Student: How does a nanobody grip a patch of small side chains, exposed backbone and scattered hydrophobic groups, with few charges to pair with? The target is a twin-arginine translocation signal domain-containing protein from Gemmatimonadota.

Target: MPIPSLSRRRFVATCAATLGAGLLPRAGRAAPSPHPTPRPGITGAKVLTHEQLADSPKLVPLFDGVRAIPQIVDGIRCNCGCASMTGYYSLLSCFEGDAMARACPICQGQARLVTRLHKEGKTLDEIRVAVDAQFG

Starting nanobody: QVQLQESGGGLVQAGGSLRLSCAASGITFSDAFMAWYRQTPGKQRERIAIIFLGDHTFYVDSVKGRFTISRDDAKNTMYLQMNSLIPEDTAVYYCNLYDMGKGRFRFFWGRGTQVTVSS

Here is the predicted structure of the unmutated complex.
Amino acid sequence: MPIPSLSRRRFVATCAATLGAGLLPRAGRAAPSPHPTPRPGITGAKVLTHEQLADSPKLVPLFDGVRAIPQIVDGIRCNCGCASMTGYYSLLSCFEGDAMARACPICQGQARLVTRLHKEGKTLDEIRVAVDAQFG
Amino acid sequence: QVQLQESGGGLVQAGGSLRLSCAASGITFSDAFMAWYRQTPGKQRERIAIIFLGDHTFYVDSVKGRFTISRDDAKNTMYLQMNSLIPEDTAVYYCNLYDMGKGRFRFFWGRGTQVTVSS
Repeated sequence: MPIPSLSRRRFVATCAATLGAGLLPRAGRAAPSPHPTPRPGITGAKVLTHEQLADSPKLVPLFDGVRAIPQIVDGIRCNCGCASMTGYYSLLSCFEGDAMARACPICQGQARLVTRLHKEGKTLDEIRVAVDAQFG
Repeated sequence: QVQLQESGGGLVQAGGSLRLSCAASGITFSDAFMAWYRQTPGKQRERIAIIFLGDHTFYVDSVKGRFTISRDDAKNTMYLQMNSLIPEDTAVYYCNLYDMGKGRFRFFWGRGTQVTVSS
């Protein structure tokens, strides 16, 4: 008995979940790390202050916005590749220490999106979806 | 078509210096940032140095003070000056460019160049 093209239909249904996994190596893009889990008890205390940003005063409102919601920002992957640097945990890490966010337009853009959406009442999961859509 | 070409790798004794170059074609650096990554066998690539527009630079602690990233936008070339090399610096070094121009956010990678530091 010949096997009709319907066996291909059954085969396709069996493989539908694997197409998503097999299709997506994109030229020129590193596979994204998952969004990190916000660390329990995380605060904004290490986010650079106005005094520490004296050479970048236009960024102070953004750093203040990040400092106010560390539990959200610590749950966001930074899409500029910071996860590949020792000592970086999340987007929050870019606003601390040497503060890569002073120079990185991706860190800055992600933080503007995150702080805006949080102010609009979006959940962390909704914010992650938006970050992935725009920066992912 | 964007292409990145590394050069300057090789074998060097501990304490020595190397200068890596990454020449880019098919892209303008004006809206991009660039980085050097390295990878040892069995480990994930680590970004060790990054340079942004306006020559703002950032380094991991293990290379701070020994390595200097720089760029020459007129030549579409990025450099890594590596001084005071130690055997731990042995790795394949990759040039990386993150293009943000015209709303396109894409990483581009070079093929890598081997650096081997002998004791």

Tutor: Our answers rest on prediction, since structures and outcomes alike are computed, not measured. Numbering is sequential along each chain, not an antibody scheme, and mutations always refer to the binder.

Student: The first trial combines Y98L, M100L, R106N and F108L in CDR3. Tyr98 touches target Ile106, binder Met100 touches target Pro105 and Ile106, and the others make no steady contact. Is binding worse?

Tutor: No, it is predicted to be equivalent, so the start remains the running best. Both Leu98 and Leu100 reach target Ile106, and binder Phe33 picks up target Pro105, perhaps offsetting the contact lost from position 100.

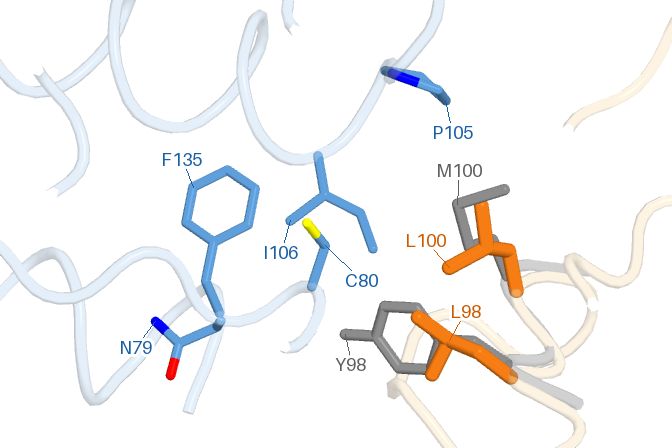
Y98L and M100L near target Pro105 and Ile106, with old side chains gray, new ones orange and target residues blue. Throughout, dashed lines are the polar contacts of just the one model drawn; the description keeps to bonds found in a majority of the models.

Student: Next come F33M in CDR1 and F105P. Phe33 rests on target Cys80, and Phe105 on target Phe135. Is this a stronger binder?

Tutor: No, it is predicted to be weaker. Met33 moves to target Pro105 and Ile106, while the new proline only grazes target Phe135. Lost packing may explain it, but neither mutation is isolated.

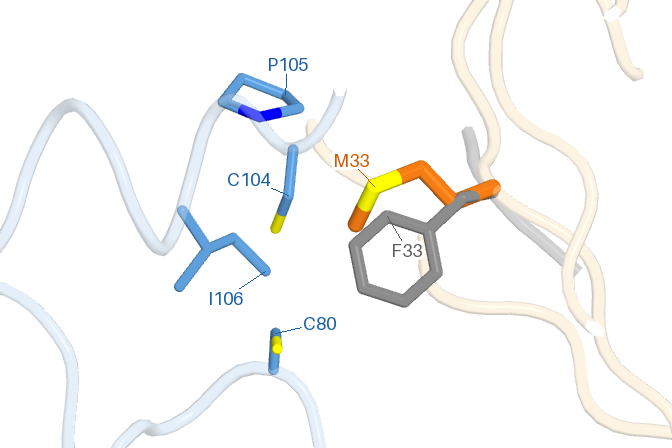
F33M beside target Cys80, Pro105 and Ile106.

Student: Is binding preserved with Y98I and F107H? Tyr98 lies against target Ile106, and Phe107 brushes target Gly28, Asn79, Cys80 and Gly81.

Tutor: Preserved and improved, by prediction, making this the running best. Both new side chains touch only lightly, and binder Phe33 gains target Pro105. Histidine may suit the exposed backbone nearby, though these contacts don't clearly explain the gain.

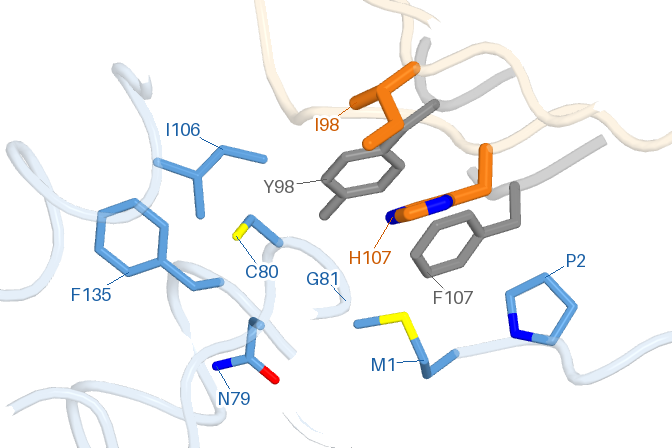
F107H and Y98I near target Asn79, Cys80 and Ile106.

Student: Do H56A and M100T disrupt association? His56, in CDR2, meets target Ala103, and binder Met100 meets target Pro105.

Tutor: No, modelled association is about unchanged, and the running best stands. Ala56 hardly reaches target Ala103 and Thr100 has no steady partner, so the old contacts seem dispensable here.

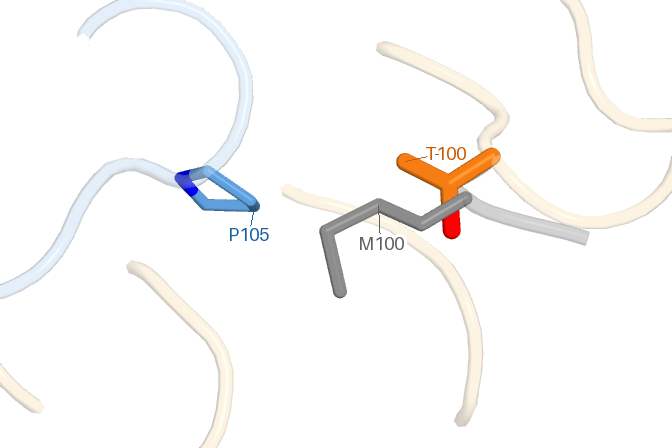
M100T beside target Pro105.

Student: Suppose I introduce G103R and F105P. Gly103 has no steady contact, and Phe105 covers target Ile106 and Phe135. What happens?

Tutor: Predicted binding increases, and we carry both forward. The proline keeps both partners, Arg103 skims target Gln134, and binder Arg104 gains a hydrogen bond to the backbone of target Gly136. Replacing glycine and adding proline may together steady the loop.

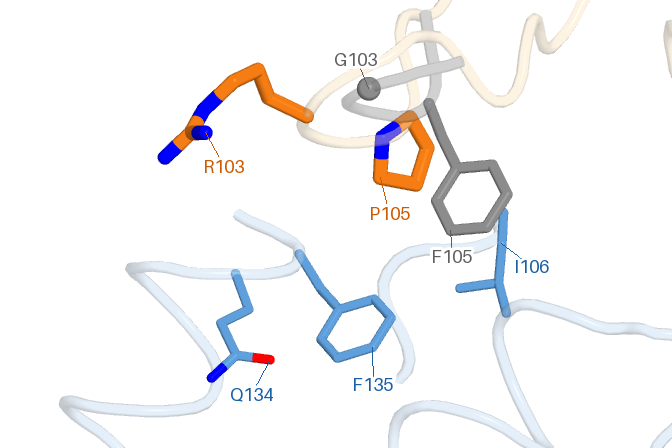
F105P and G103R near target Ile106, Gln134 and Phe135.

Student: In CDR2, Phe52 contacts target Met100, Ala103 and Cys104, while Phe58 spans target Asp98, Ala99, Met100 and Ala103. Are F52S and F58K worse for binding?

Tutor: Yes, far worse in the prediction, with no reliable docked arrangement. Serine and lysine probably cannot replace two rings covering a largely nonpolar surface.

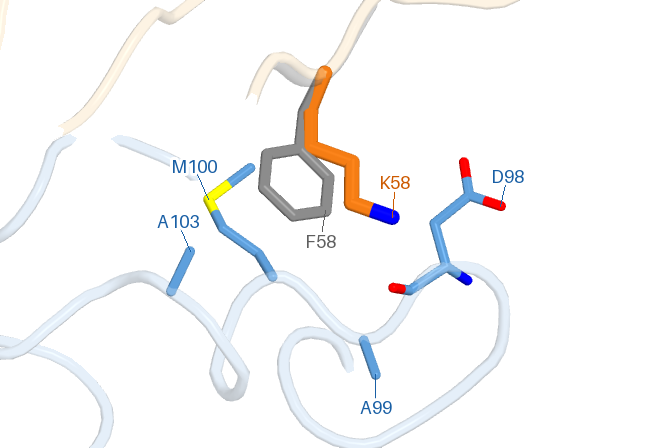
F58K laid onto the earlier design's pose, beside target Asp98, Ala99, Met100 and Ala103.

Student: Do F33Q, H56T, F58I and M100T make a stronger binder? Binder Phe33 and Met100 share target Pro105 and Ile106, His56 touches target Ala103, and Phe58 covers the patch around target Met100.

Tutor: No, a far weaker one is expected. Ile58 retains only target Met100, Gln33 makes glancing contacts, and Thr100 keeps only target Ile106. Thr56 still meets target Ala103. Thinner hydrophobic packing likely outweighs a new hydrogen bond from binder Arg104 to target Asp132's backbone.

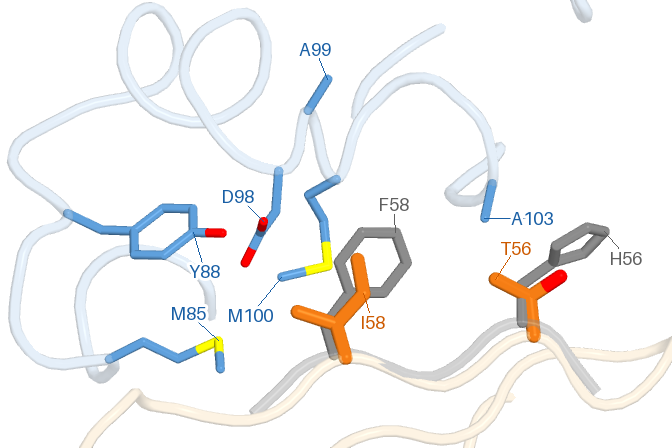
F58I and H56T near target Asp98, Met100 and Ala103.

Student: Is binding preserved with T28I and M100I? Thr28, in CDR1, has no steady partner, and binder Met100 touches target Pro105 and Ile106.

Tutor: Yes, the model finds it essentially preserved, so neither is adopted. Ile28 stays unengaged, Ile100 holds only target Ile106, and binder Arg104 loses its bond to target Gly136, which suggests that bond is not essential.

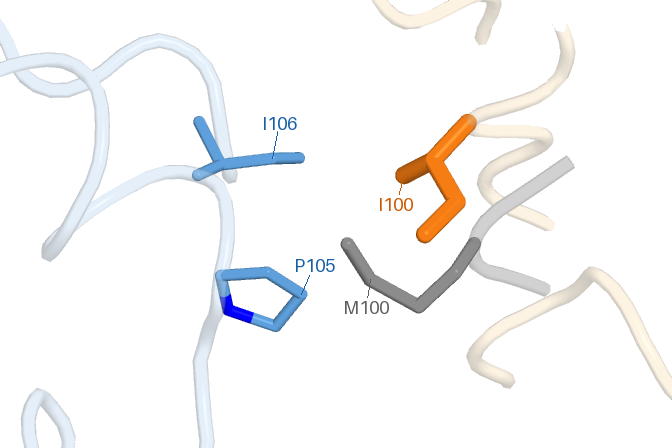
M100I beside target Pro105 and Ile106.

Student: Do L53P in CDR2 and D99Q in CDR3 disrupt association? Neither original residue steadily touches the target.

Tutor: No, computed association is about the same, leaving the running best in place. Both positions stay out of contact, which probably explains the tolerance, although binder Phe52 gains target Pro105.

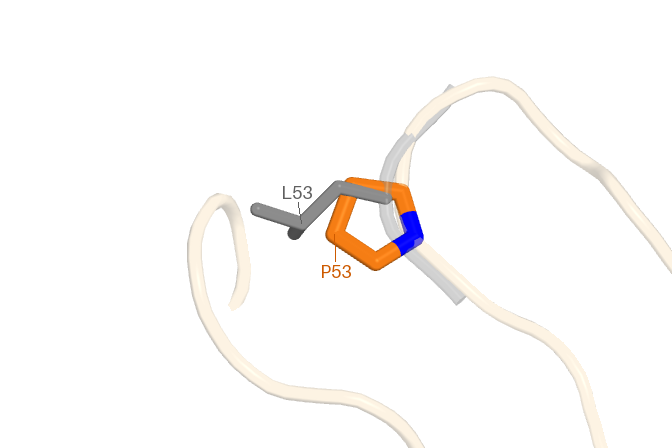
L53P, with no target residue close enough to draw.

Student: What happens with F58L and H107N? Phe58 sits on the patch around target Met100, and His107 now hydrogen-bonds to target Asn79's backbone.

Tutor: Predicted binding falls sharply, and the placement becomes uncertain. Leucine lacks the broad flat face of phenylalanine, and asparagine may miss the backbone bond. Either could be responsible.

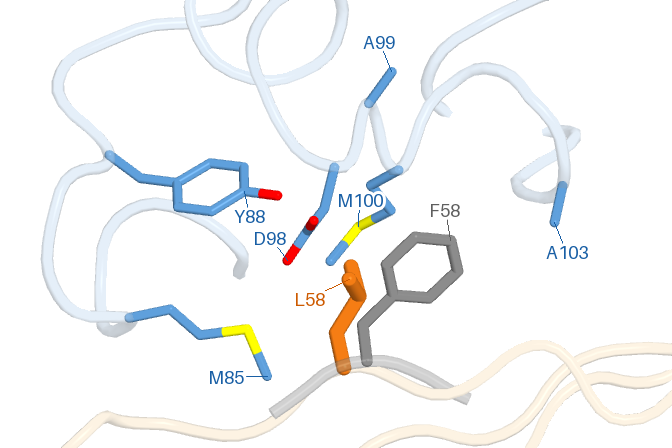
F58L near target Asp98, Ala99, Met100 and Ala103.

Student: Are F58V and Y59D worse for binding? Phe58 has those same partners, and neighbouring Tyr59 grazes target Met85.

Tutor: Yes, they are predicted to be much worse, with no trustworthy complex. Valine is probably too small to cover the patch, and aspartate may add a desolvation cost.

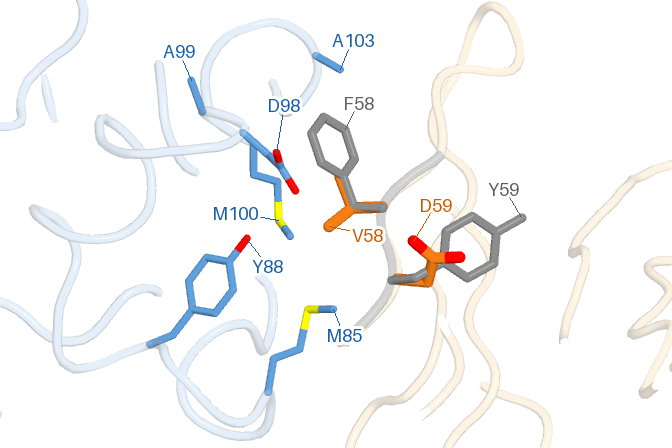
F58V and Y59D laid onto the earlier design's pose, near target Met85, Asp98 and Met100.

Student: Do F33W, F52E, F58Y and Y59S make a stronger binder? Phe33 meets target Pro105 and Ile106, Phe52 and Phe58 share target Met100 and Ala103, and Tyr59 skims target Met85.

Tutor: No, the prediction is far weaker, without a dependable pose. Glutamate against nonpolar surface is a plausible cause, but four simultaneous mutations leave Tyr58 itself unjudged.

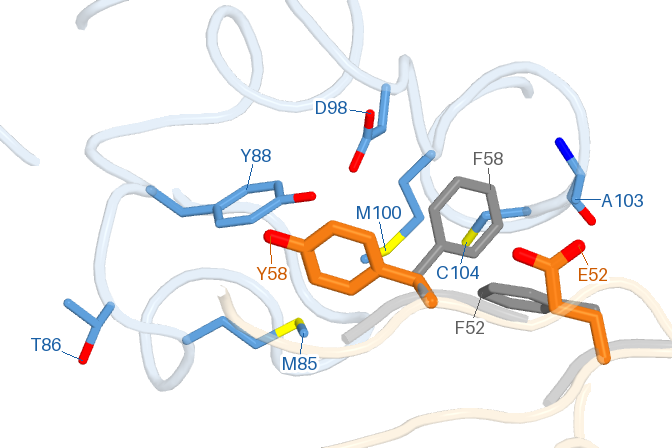
F58Y and F52E laid onto the earlier design's pose, near target Met100, Ala103 and Cys104.

Student: Is binding preserved with F33M, H56T, M100I and K102R? Binder Phe33 and Met100 contact target Pro105 and Ile106, His56 contacts target Ala103, and Lys102 has no steady partner.

Tutor: It is predicted to improve, so all four join the running best. The replacements keep the same partners, Arg102 stays free, and binder Arg47 loses its packing against target Cys80. A subtler fit may be responsible, since the contacts don't explain the gain.

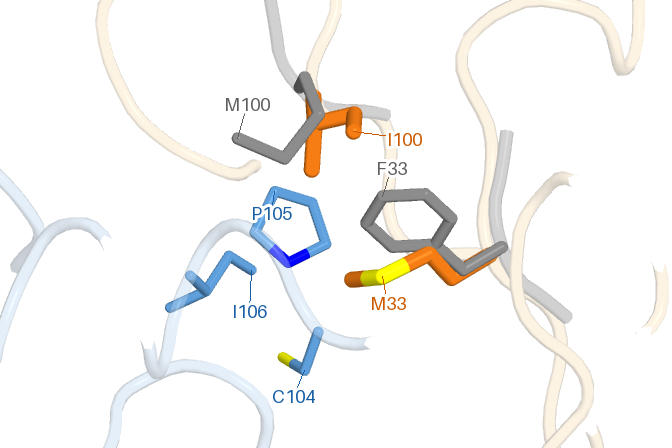
F33M and M100I beside target Cys104, Pro105 and Ile106.

Student: Do I100L and P105L disrupt association? Ile100 touches target Pro105 and Ile106, and binder Pro105 touches target Ile106 and Phe135.

Tutor: Yes, modelled association weakens. Leu100 keeps only target Ile106, and Leu105 trades target Phe135 for Asn79. Position 100 has shed that contact harmlessly before, so I suspect the loss of the binder's proline.

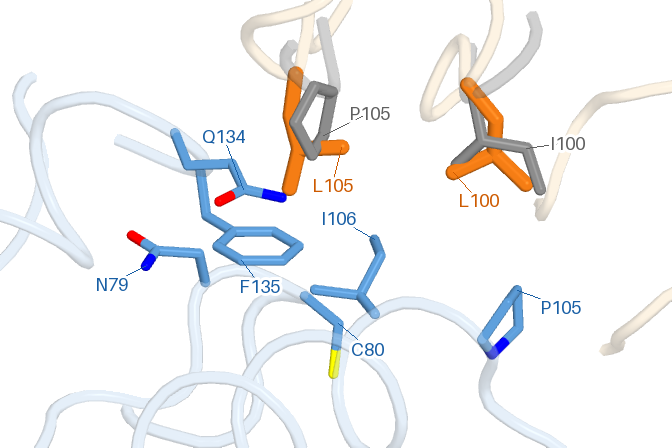
P105L and I100L near target Asn79, Pro105, Ile106 and Phe135.

Student: Suppose I introduce F52Y and Y59F. Phe52 lies on target Met100, Ala103 and Cys104, and Tyr59 brushes target Met85. What follows?

Tutor: Predicted binding decreases, although both rings keep their partners. Burying a hydroxyl at position 52 might be costly, but the contacts alone give no answer.

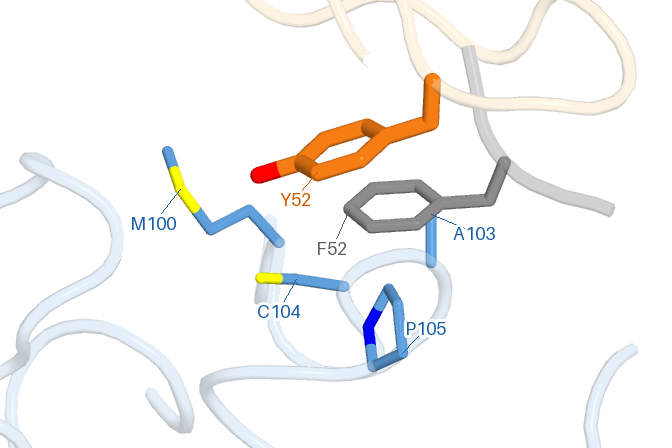
F52Y beside target Met100, Ala103 and Cys104.

Student: Is binding worse with I50F, Y59R, I100L and P105L? Ile50, in CDR2, touches target Met100, Tyr59 grazes target Met85, and the CDR3 pair covers target Pro105, Ile106 and Phe135.

Tutor: Yes, far worse by prediction, with no credible docking. The two leucines alone do less harm, implicating crowding by Phe50, the charge of Arg59, or both.

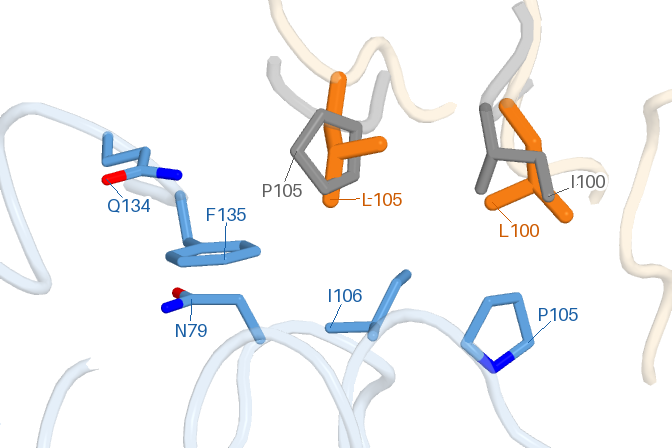
P105L and I100L laid onto the earlier design's pose, near target Pro105, Ile106 and Phe135.

Student: Do R104E and P105A make a stronger binder? Arg104 sits near the like charge of target Arg29, and binder Pro105 contacts target Ile106 and Phe135.

Tutor: No, a much weaker one is predicted. Glu104 forms no salt bridge and merely brushes target Gln134, while Ala105 loses target Phe135. An altered loop shape may outweigh any relief of repulsion.

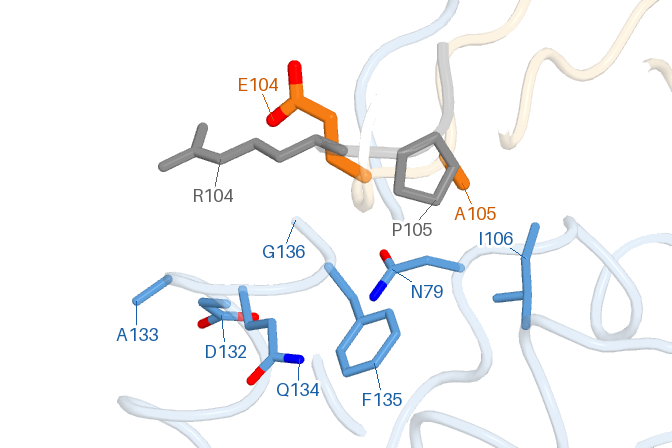
P105A and R104E near target Ile106, Gln134 and Phe135.

Student: Is binding preserved with M33F and P105F? Met33 touches target Pro105 and Ile106, and binder Pro105 touches target Ile106 and Phe135.

Tutor: No, computed binding is greatly reduced. Phe105 keeps both partners, but binder Phe33 and Ile100 both lose target Ile106. This reverses the very pair that hurts in the second trial, so its value apparently depends on the surrounding residues.

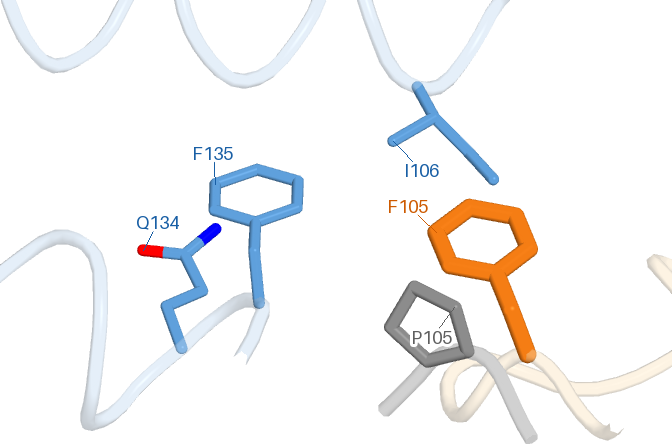
P105F beside target Ile106, Gln134 and Phe135.

Student: Which design is best overall?

Tutor: The one from trial 13, carrying F33M, H56T, Y98I, M100I, K102R, G103R, F105P and F107H. Its interface is confidently modelled, and its predicted binding is far better than the start's.

Final nanobody: QVQLQESGGGLVQAGGSLRLSCAASGITFSDAMMAWYRQTPGKQRERIAIIFLGDTTFYVDSVKGRFTISRDDAKNTMYLQMNSLIPEDTAVYYCNLIDIGRRRPRHFWGRGTQVTVSS

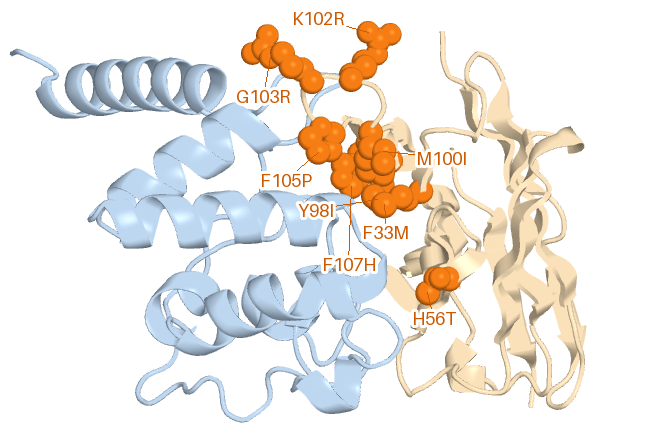
The whole final complex, with the target pale blue, the binder pale orange and side chains that differ from the start as orange spheres.

Student: So what does this target want?

Tutor: The predictions favor Phe52 and Phe58, with Ile50 alongside, over the surface around target Met100 and Ala103. They favor compact nonpolar side chains at binder positions 33, 100 and 105 around target Ile106, with proline at 105 also reaching target Phe135 once the rest of CDR3 suits it. Binder His107 supplies a hydrogen bond to target Asn79's backbone.

The framework contributes too, though no trial varies it. Arg47 bonds to the backbone of target Cys80 and Ser84, Glu46 bonds to target Thr86, Lys64 forms a salt bridge with target Asp98, and Tyr37 and Val60 rest on target Ser84 and Met85 respectively.

The predictions argue against replacing Phe52, Phe58 or the settled proline, and against charges on the nonpolar patch. Every such variant carries other mutations, so these warnings remain inferences.